Editing a nanobody against acylphosphatase

The target is acylphosphatase: MEKAWAHLFIKGRVQGVFFRAFTRNVAVKLGLNGWVKNLYDGSVEAVFEGDKELIGQAIEHCRMGPPGAYVDDIEVTWEGYSGRERGFEVRY

The starting nanobody, numbered sequentially along its chain rather than by an antibody scheme: EVQLVESGGGLVQAGGSLGLSCSASGLNFDIHIMGWYRQAPGKQREFVARIFVLDQTKYADTVKGRFTISRDNAKNTVYLQMNSLKPEDTAVYYCSSGLGFRPEYWGQGTLVTVSS

This is the structural model for those sequences.
């Protein structure tokens, strides 16, 4: 029941492989708020907010990635819950 | 109360196949990571297979290509199909469940014996 906010930078072959859609599907399934977007350097940036254990599960899904992705590394920064995220969106 | 109940264990000859199932109750099955572990006498329990909430799977190297994990959320059941069995697969097989990467709940186990 502990809530949190997590900020991710996901590196590897992660663009052009439906990574953002995959991440949204995970977040919606787990009831997490936040967003995901592609960065100019080829990485993916994501935020999850909600139940801390479910955020952990979402991070593990991101490590696996969708078919066609190859995740080299994920940098994760944890912060306390503030309720600032509404729903889960794909940003462009 | 969370309960995980394994079934399907037994004696099988090398090269044969066996299907295990694990029924779960007392948890929100749809969002739990489900897995199978095994423990041979005198050894530590070891990872066999895991299935995530969007049906992605991971396997121990020793079972890849021979074992298949699957889940049926409508029946709150996870399965392990074991093919091309070897004597070294002999163990008590445990079903596991958790919201996170590490298992939080365990079943009582079902014995699989593979004879040469």
């Amino acid at each position: 029941m502990e809530k949190a906010w997590a900020h991710l930078f996901i590196k590897g072959r992660v663009q052009g492989v439906f990574f953002r859609a995959f991440t949204r599907n995970v977040a919606v399934k787990l009831g997490l708020n936040g967003w995901v977007k592609n960065l100019y350097d080829g990485s993916v940036e994501a935020v999850f907010e909600g139940d801390k254990e479910l955020i952990g599960q979402a991070i593990e899904h991101c490590r696996m990635g969708p078919p066609g992705a190859y995740v080299d590394d994920i940098e994760v920064t944890w912060e306390g819950y503030s309720g600032r995220e509404r729903g889960f969106e794909v940003r462009y | 109360e969370v309960q995980l109940v394994e079934s399907g264990g037994g004696l099988v000859q090398a090269g044969g196949s066996l299907g295990l199932s694990c029924s779960a109750s007392g948890l929100n099955f749809d969002i739990h990571i489900m897995g199978w572990y095994r423990q041979a006498p005198g050894k530590q329990r070891e990872f066999v297979a895991r299935i995530f909430v969007l049906d992605q799977t991971k396997y121990a190297d020793t079972v890849k290509g021979r074992f298949t994990i699957s889940r049926d959320n409508a029946k709150n059941t996870v399965y392990l199909q074991m093919n091309s069995l070897k004597p070294e697969d002999t163990a008590v097989y445990y079903c596991s469940s958790g919201l996170g990467f590490r298992p939080e709940y365990w079943g009582q186990g079902t014995l699989v014996t593979v004879s040469s």

All structures and changes in binding described here come from computation, and none has been measured.

What does p.Gln56Leu do in the nanobody's CDR2 loop? The mutant is expected to be a stronger binder and becomes the parent sequence, the design on which later edits build. Gln56 packs against the target's Phe22 and Met64 and hydrogen-bonds to His61 and the Gly65 backbone. Leucine trades this for packing on Glu60, His61 and Met64, while the binder's Phe52 and Lys58 leave Met64 and its Val53 leaves Gln57. Nonpolar cover of this helical patch seems worth more than the hydrogen bonds.

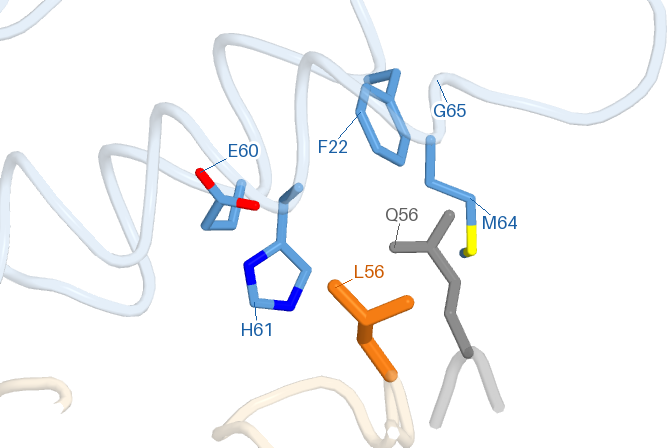
The p.Gln56Leu edit, with the old side chain in gray, the new one in orange, and target residues Phe22, Glu60, His61, Met64 and Gly65 in blue. Each close-up shows one of several predicted models, with close polar atoms joined by dashes; some don't hold up in repeat predictions, and the text doesn't count them.

How does its neighbor respond to p.Thr57Ile? Predicted binding is about the same, so the parent sequence stays. Neither threonine nor isoleucine at this CDR2 position touches the target steadily, which probably leaves the added hydrophobicity nothing to act on.

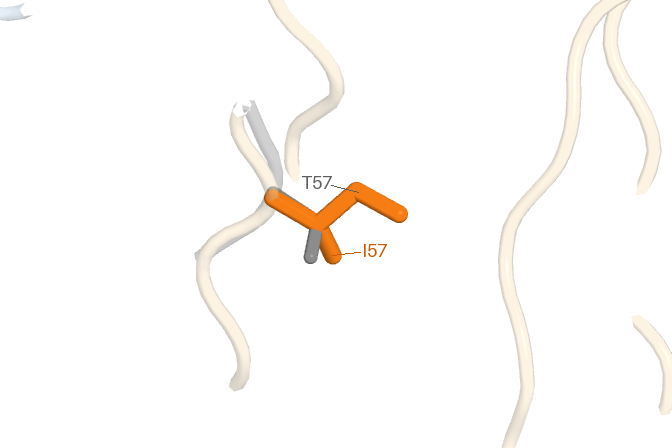
The p.Thr57Ile edit, with no target residue near enough to be drawn.

What happens with p.Leu56Val? A weaker binder is expected, and the edit is dropped. Leucine lies against the target's Glu60, His61 and Met64, whereas the valine mutant cannot be placed on the target with confidence. Valine is also nonpolar but is shorter, so it may lack the reach.

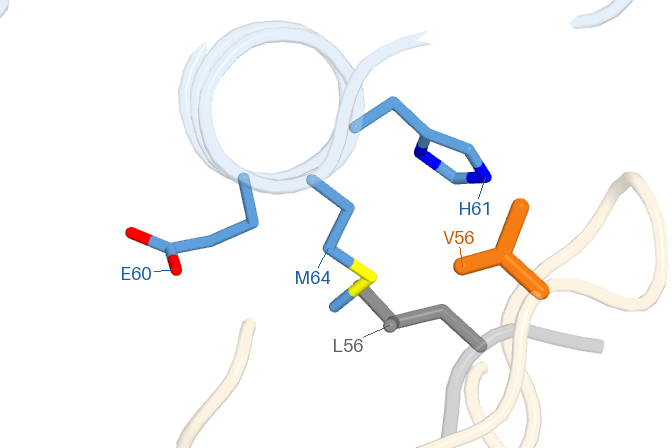
The p.Leu56Val edit beside target residues Glu60, His61 and Met64.

What comes of adding a hydroxyl in CDR2 with p.Phe52Tyr? This mutant is expected to bind about as well as the parent sequence and is not kept. Tyrosine retains phenylalanine's packing on the target's Glu60 and His61 and adds Gln57, but the binder's Phe101 loses its contact with Glu60. The gain and the loss may cancel.

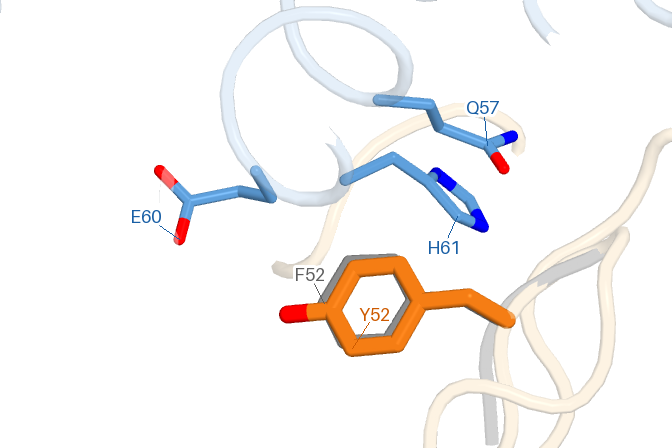
The p.Phe52Tyr edit with target residues Gln57, Glu60 and His61.

And if p.Leu56Gly removes a side chain altogether? The prediction is a much weaker binder, and leucine stays. Its packing on the target's Glu60, His61 and Met64 gives way to a complex too uncertain to interpret. Glycine offers nothing to cover that patch and may also loosen the loop.

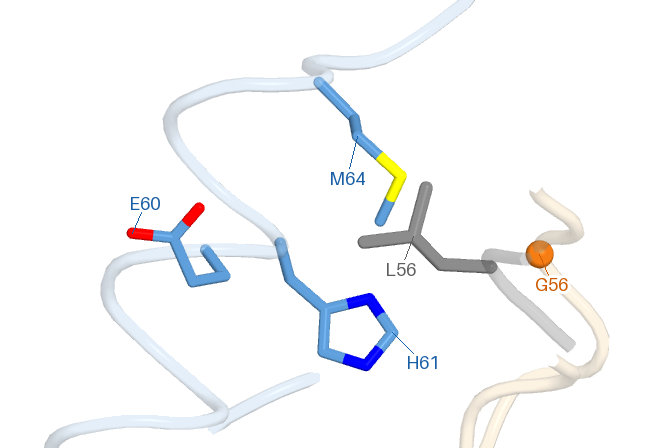
The p.Leu56Gly edit near target residues Glu60, His61 and Met64.

How does p.Val53Ala, also in CDR2, fare? It is expected to give a much stronger binder and joins Leu56 in the parent sequence. Valine packs on the target's Lys29 and Leu30, while alanine instead makes a backbone hydrogen bond to Gln57. The binder's Ile31 picks up Leu30, and its Phe52 loses His61. The smaller side chain plausibly lets the loops settle into a better fit against the helices.

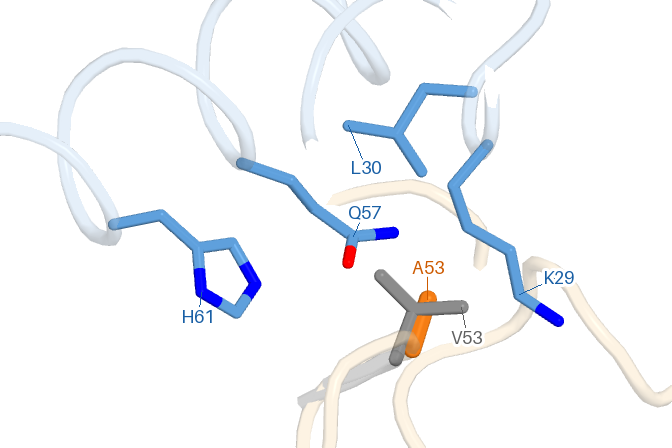
The p.Val53Ala edit among target residues Lys29, Leu30, Gln57 and His61.

What about a different ring, through p.Phe52His? The mutant is expected to be a weaker binder and is set aside. In the current parent sequence, Phe52 packs on the target's Gln57 and Glu60, but histidine only grazes these and His61. A new salt bridge from the binder's Asp30 to the target's Lys29 apparently does not compensate. Since tyrosine was tolerated earlier, the site seems to suit a larger, more hydrophobic ring than histidine's.

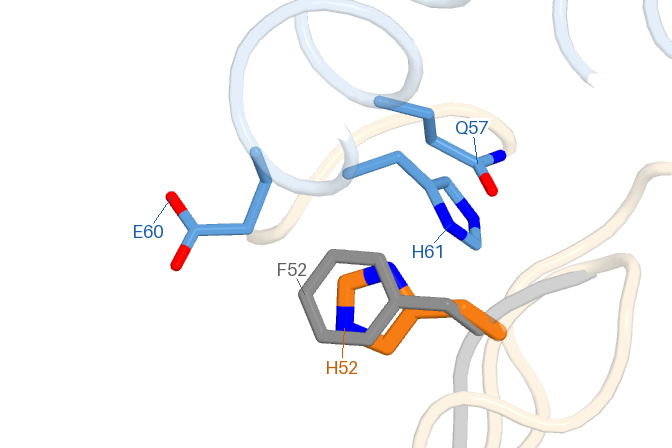
The p.Phe52His edit with target residues Gln57, Glu60 and His61.

Where does p.Leu54Ile, a swap of isomers in CDR2, lead? Binding is predicted to weaken, so the parent sequence keeps its leucine. Both side chains pack on the target's Val26, Lys29 and His61, so their own contacts do not explain the difference. The binder's Ile31 does lose the target's Leu30, hinting that branching nearer the backbone disturbs the neighboring fit.

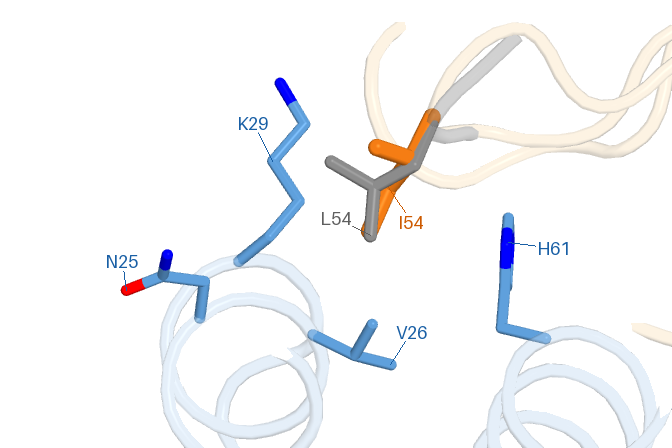
The p.Leu54Ile edit facing target residues Asn25, Val26, Lys29 and His61.

What is the effect of p.Phe101Tyr in CDR3? No real change in binding is expected, and the edit is not carried forward. Either ring rests on the target's Glu60, and the hydroxyl finds no new partner.

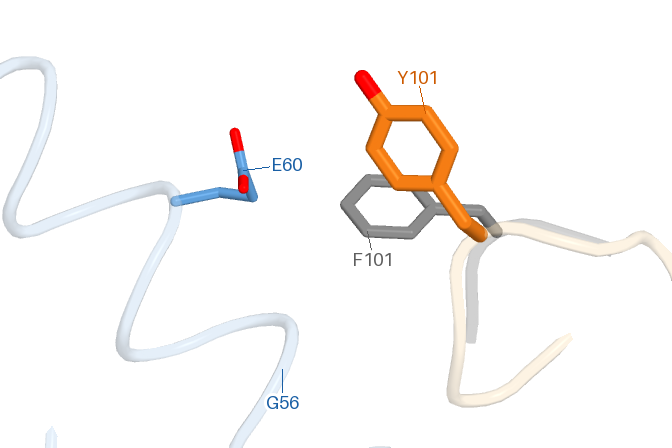
The p.Phe101Tyr edit near target residues Gly56 and Glu60.

What follows from removing a CDR3 charge with p.Glu104Ile? The mutant is predicted to be roughly level with the parent sequence, which is retained. Glutamate only brushes the target's Met1, and isoleucine has no lasting contact. Although Glu104 lies near the target's similarly charged Glu53 in the starting design, the position seems too peripheral here to matter.

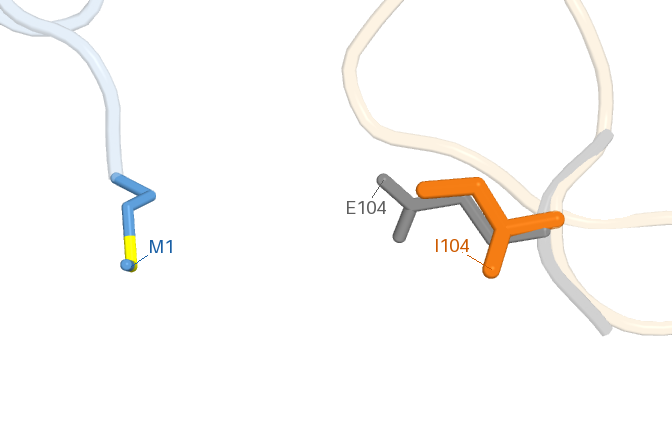
The p.Glu104Ile edit with the target's Met1.

How does CDR1 take p.Ile33Val? Expected binding is essentially unchanged, and isoleucine remains. Both residues pack on the target's Gln57, suggesting that isoleucine's extra carbon contributes little.

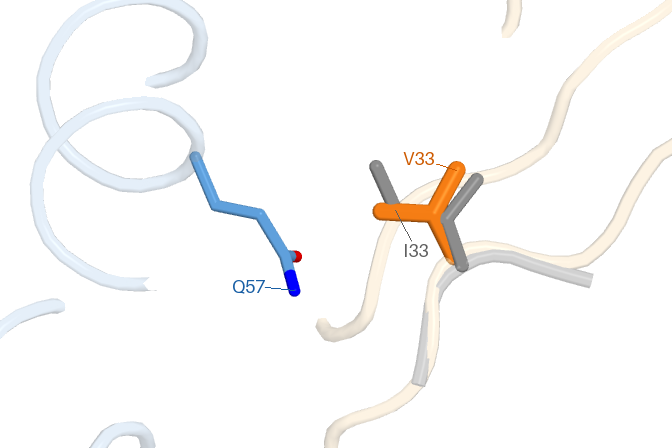
The p.Ile33Val edit beside the target's Gln57.

What does a bulkier residue in CDR3, p.Leu99Trp, bring? A much weaker binder is expected, so the edit is discarded. Leu99 packs on the target's Met1 and Leu54 and hydrogen-bonds through its backbone to Gln57. With tryptophan, no reliable binding arrangement emerges. The large ring may not fit where leucine does.

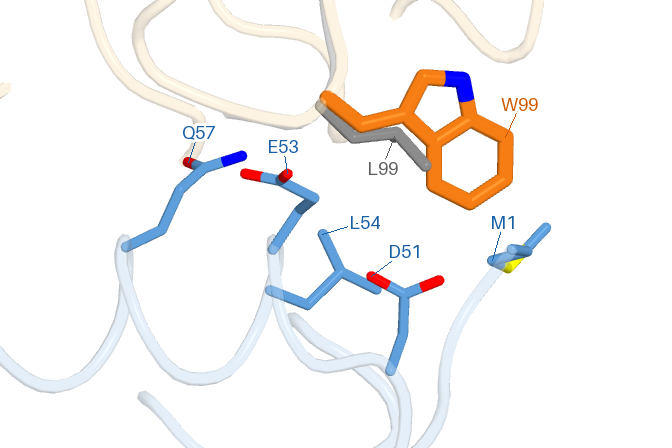
The p.Leu99Trp edit among target residues Met1, Asp51, Glu53, Leu54 and Gln57.

Back in CDR2, what results from p.Leu56Pro? This mutant is expected to be a far weaker binder and goes no further. Proline keeps leucine's contacts with the target's His61 and Met64 but loses Glu60, while the binder's Phe52 gains Met64. So small a shift hardly explains the size of the drop, and proline's constraint on the backbone may contribute. Taken with valine and glycine, it suggests a preference for a longer nonpolar side chain.

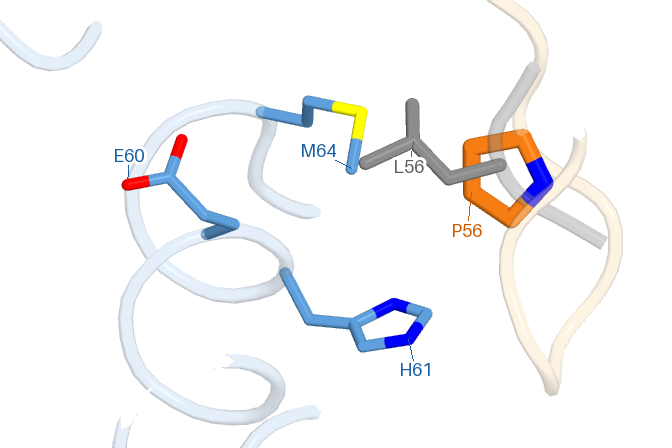
The p.Leu56Pro edit with target residues Glu60, His61 and Met64.

What if p.Leu99Asp puts a negative charge in CDR3? Predicted binding is much weaker, and the parent sequence stands. Leucine's packing on the target's Met1 and Leu54 and its backbone bond to Gln57 disappear, and aspartate presses against the target's Glu53, where repulsion is likely. The binder's Ile31 also loses the target's Leu30.

Other contacts form, apparently without making up the loss: the binder's Ala53 backbone bonds to His61, its Leu54 packs on Leu30, and its Lys58 makes a salt bridge with Glu60. Together with the tryptophan result, this suggests that position 99 needs both moderate size and nonpolar character.

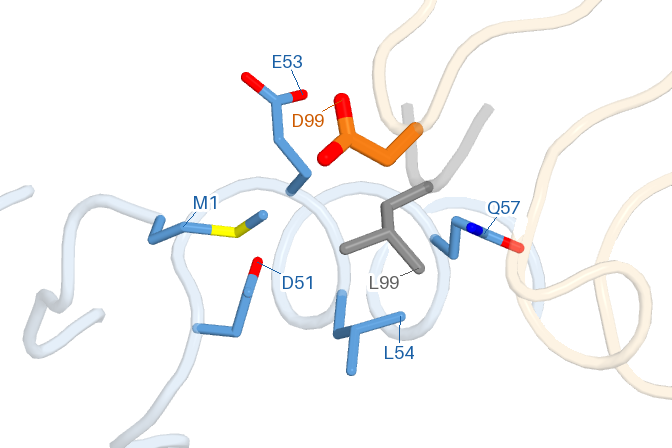
The p.Leu99Asp edit among target residues Met1, Asp51, Glu53, Leu54 and Gln57.

How does a positive charge next door, p.Gly100Lys, turn out? It is expected to make a much weaker binder and is not adopted. Gly100 makes only glancing contact with the target's Glu53, and the lysine mutant's position on the target is uncertain. Opposite charges could attract, but the loop may depend on glycine's small size or backbone freedom.

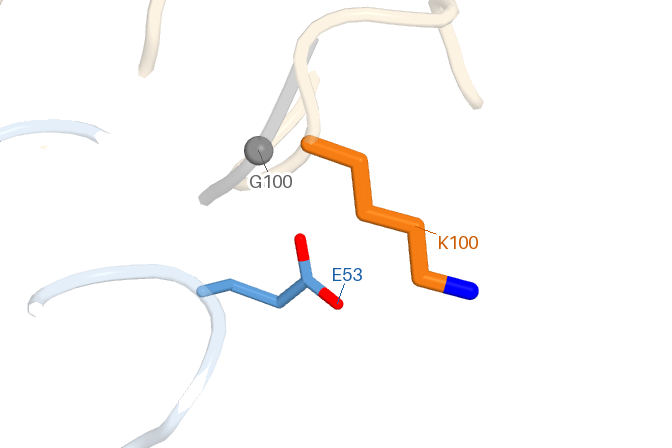
The p.Gly100Lys edit near the target's Glu53.

What does p.Phe101Val do in the same loop? The mutant is expected to be a stronger binder and becomes the parent sequence. Phenylalanine packs on the target's Glu60, which valine scarcely reaches, and the binder's Phe52 regains His61. Since tyrosine made no difference, a ring here seems dispensable, and removing it may give Phe52 room to settle.

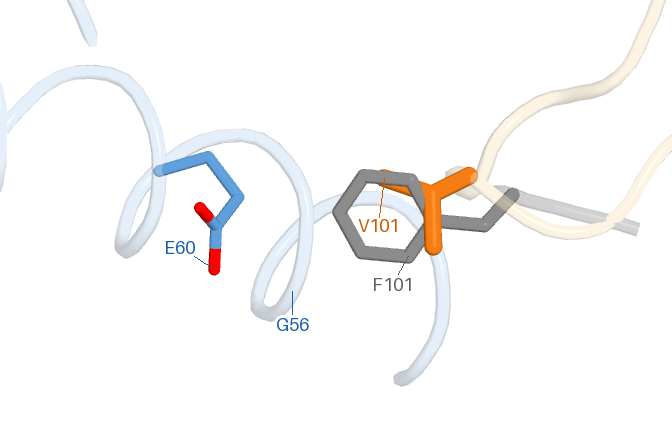
The p.Phe101Val edit near target residues Gly56 and Glu60.

Which design comes out best overall? It carries p.Val53Ala/p.Gln56Leu/p.Phe101Val, has a confidently modelled interface, and is expected to be a much stronger binder than the starting nanobody.

Its sequence is: EVQLVESGGGLVQAGGSLGLSCSASGLNFDIHIMGWYRQAPGKQREFVARIFALDLTKYADTVKGRFTISRDNAKNTVYLQMNSLKPEDTAVYYCSSGLGVRPEYWGQGTLVTVSS

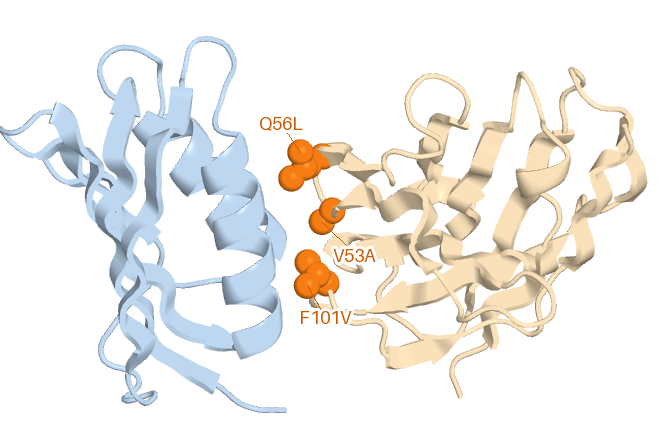
The whole final complex, with the target in pale blue, the binder in pale orange, and side chains that differ from the start as orange spheres.

What, then, does this target want from a binder? The predictions favor closely fitted nonpolar side chains on a mostly helical surface. The target's Gln57 is central, hydrogen-bonding to the backbones of the binder's Ile31, Ala53 and Leu99 and packing against its Ile33 and Phe52. The binder's Leu56 covers Glu60, His61 and Met64, and its Leu54 covers Val26, Lys29 and His61. The target's Leu54 meets the binder's Ile31 and Leu99, with Ile31 also reaching Leu30.

On the binder, the predictions favor leucine at 54, 56 and 99, phenylalanine or tyrosine at 52, and small residues at 53, 100 and 101, namely alanine, glycine and valine. Valine serves as well as isoleucine at 33, and isoleucine at 57 or 104 gains nothing. They argue against histidine at 52, isoleucine at 54, a shortened or backbone-constraining residue at 56, lysine at 100, and a bulky ring or a negative charge at 99, close to the target's Glu53.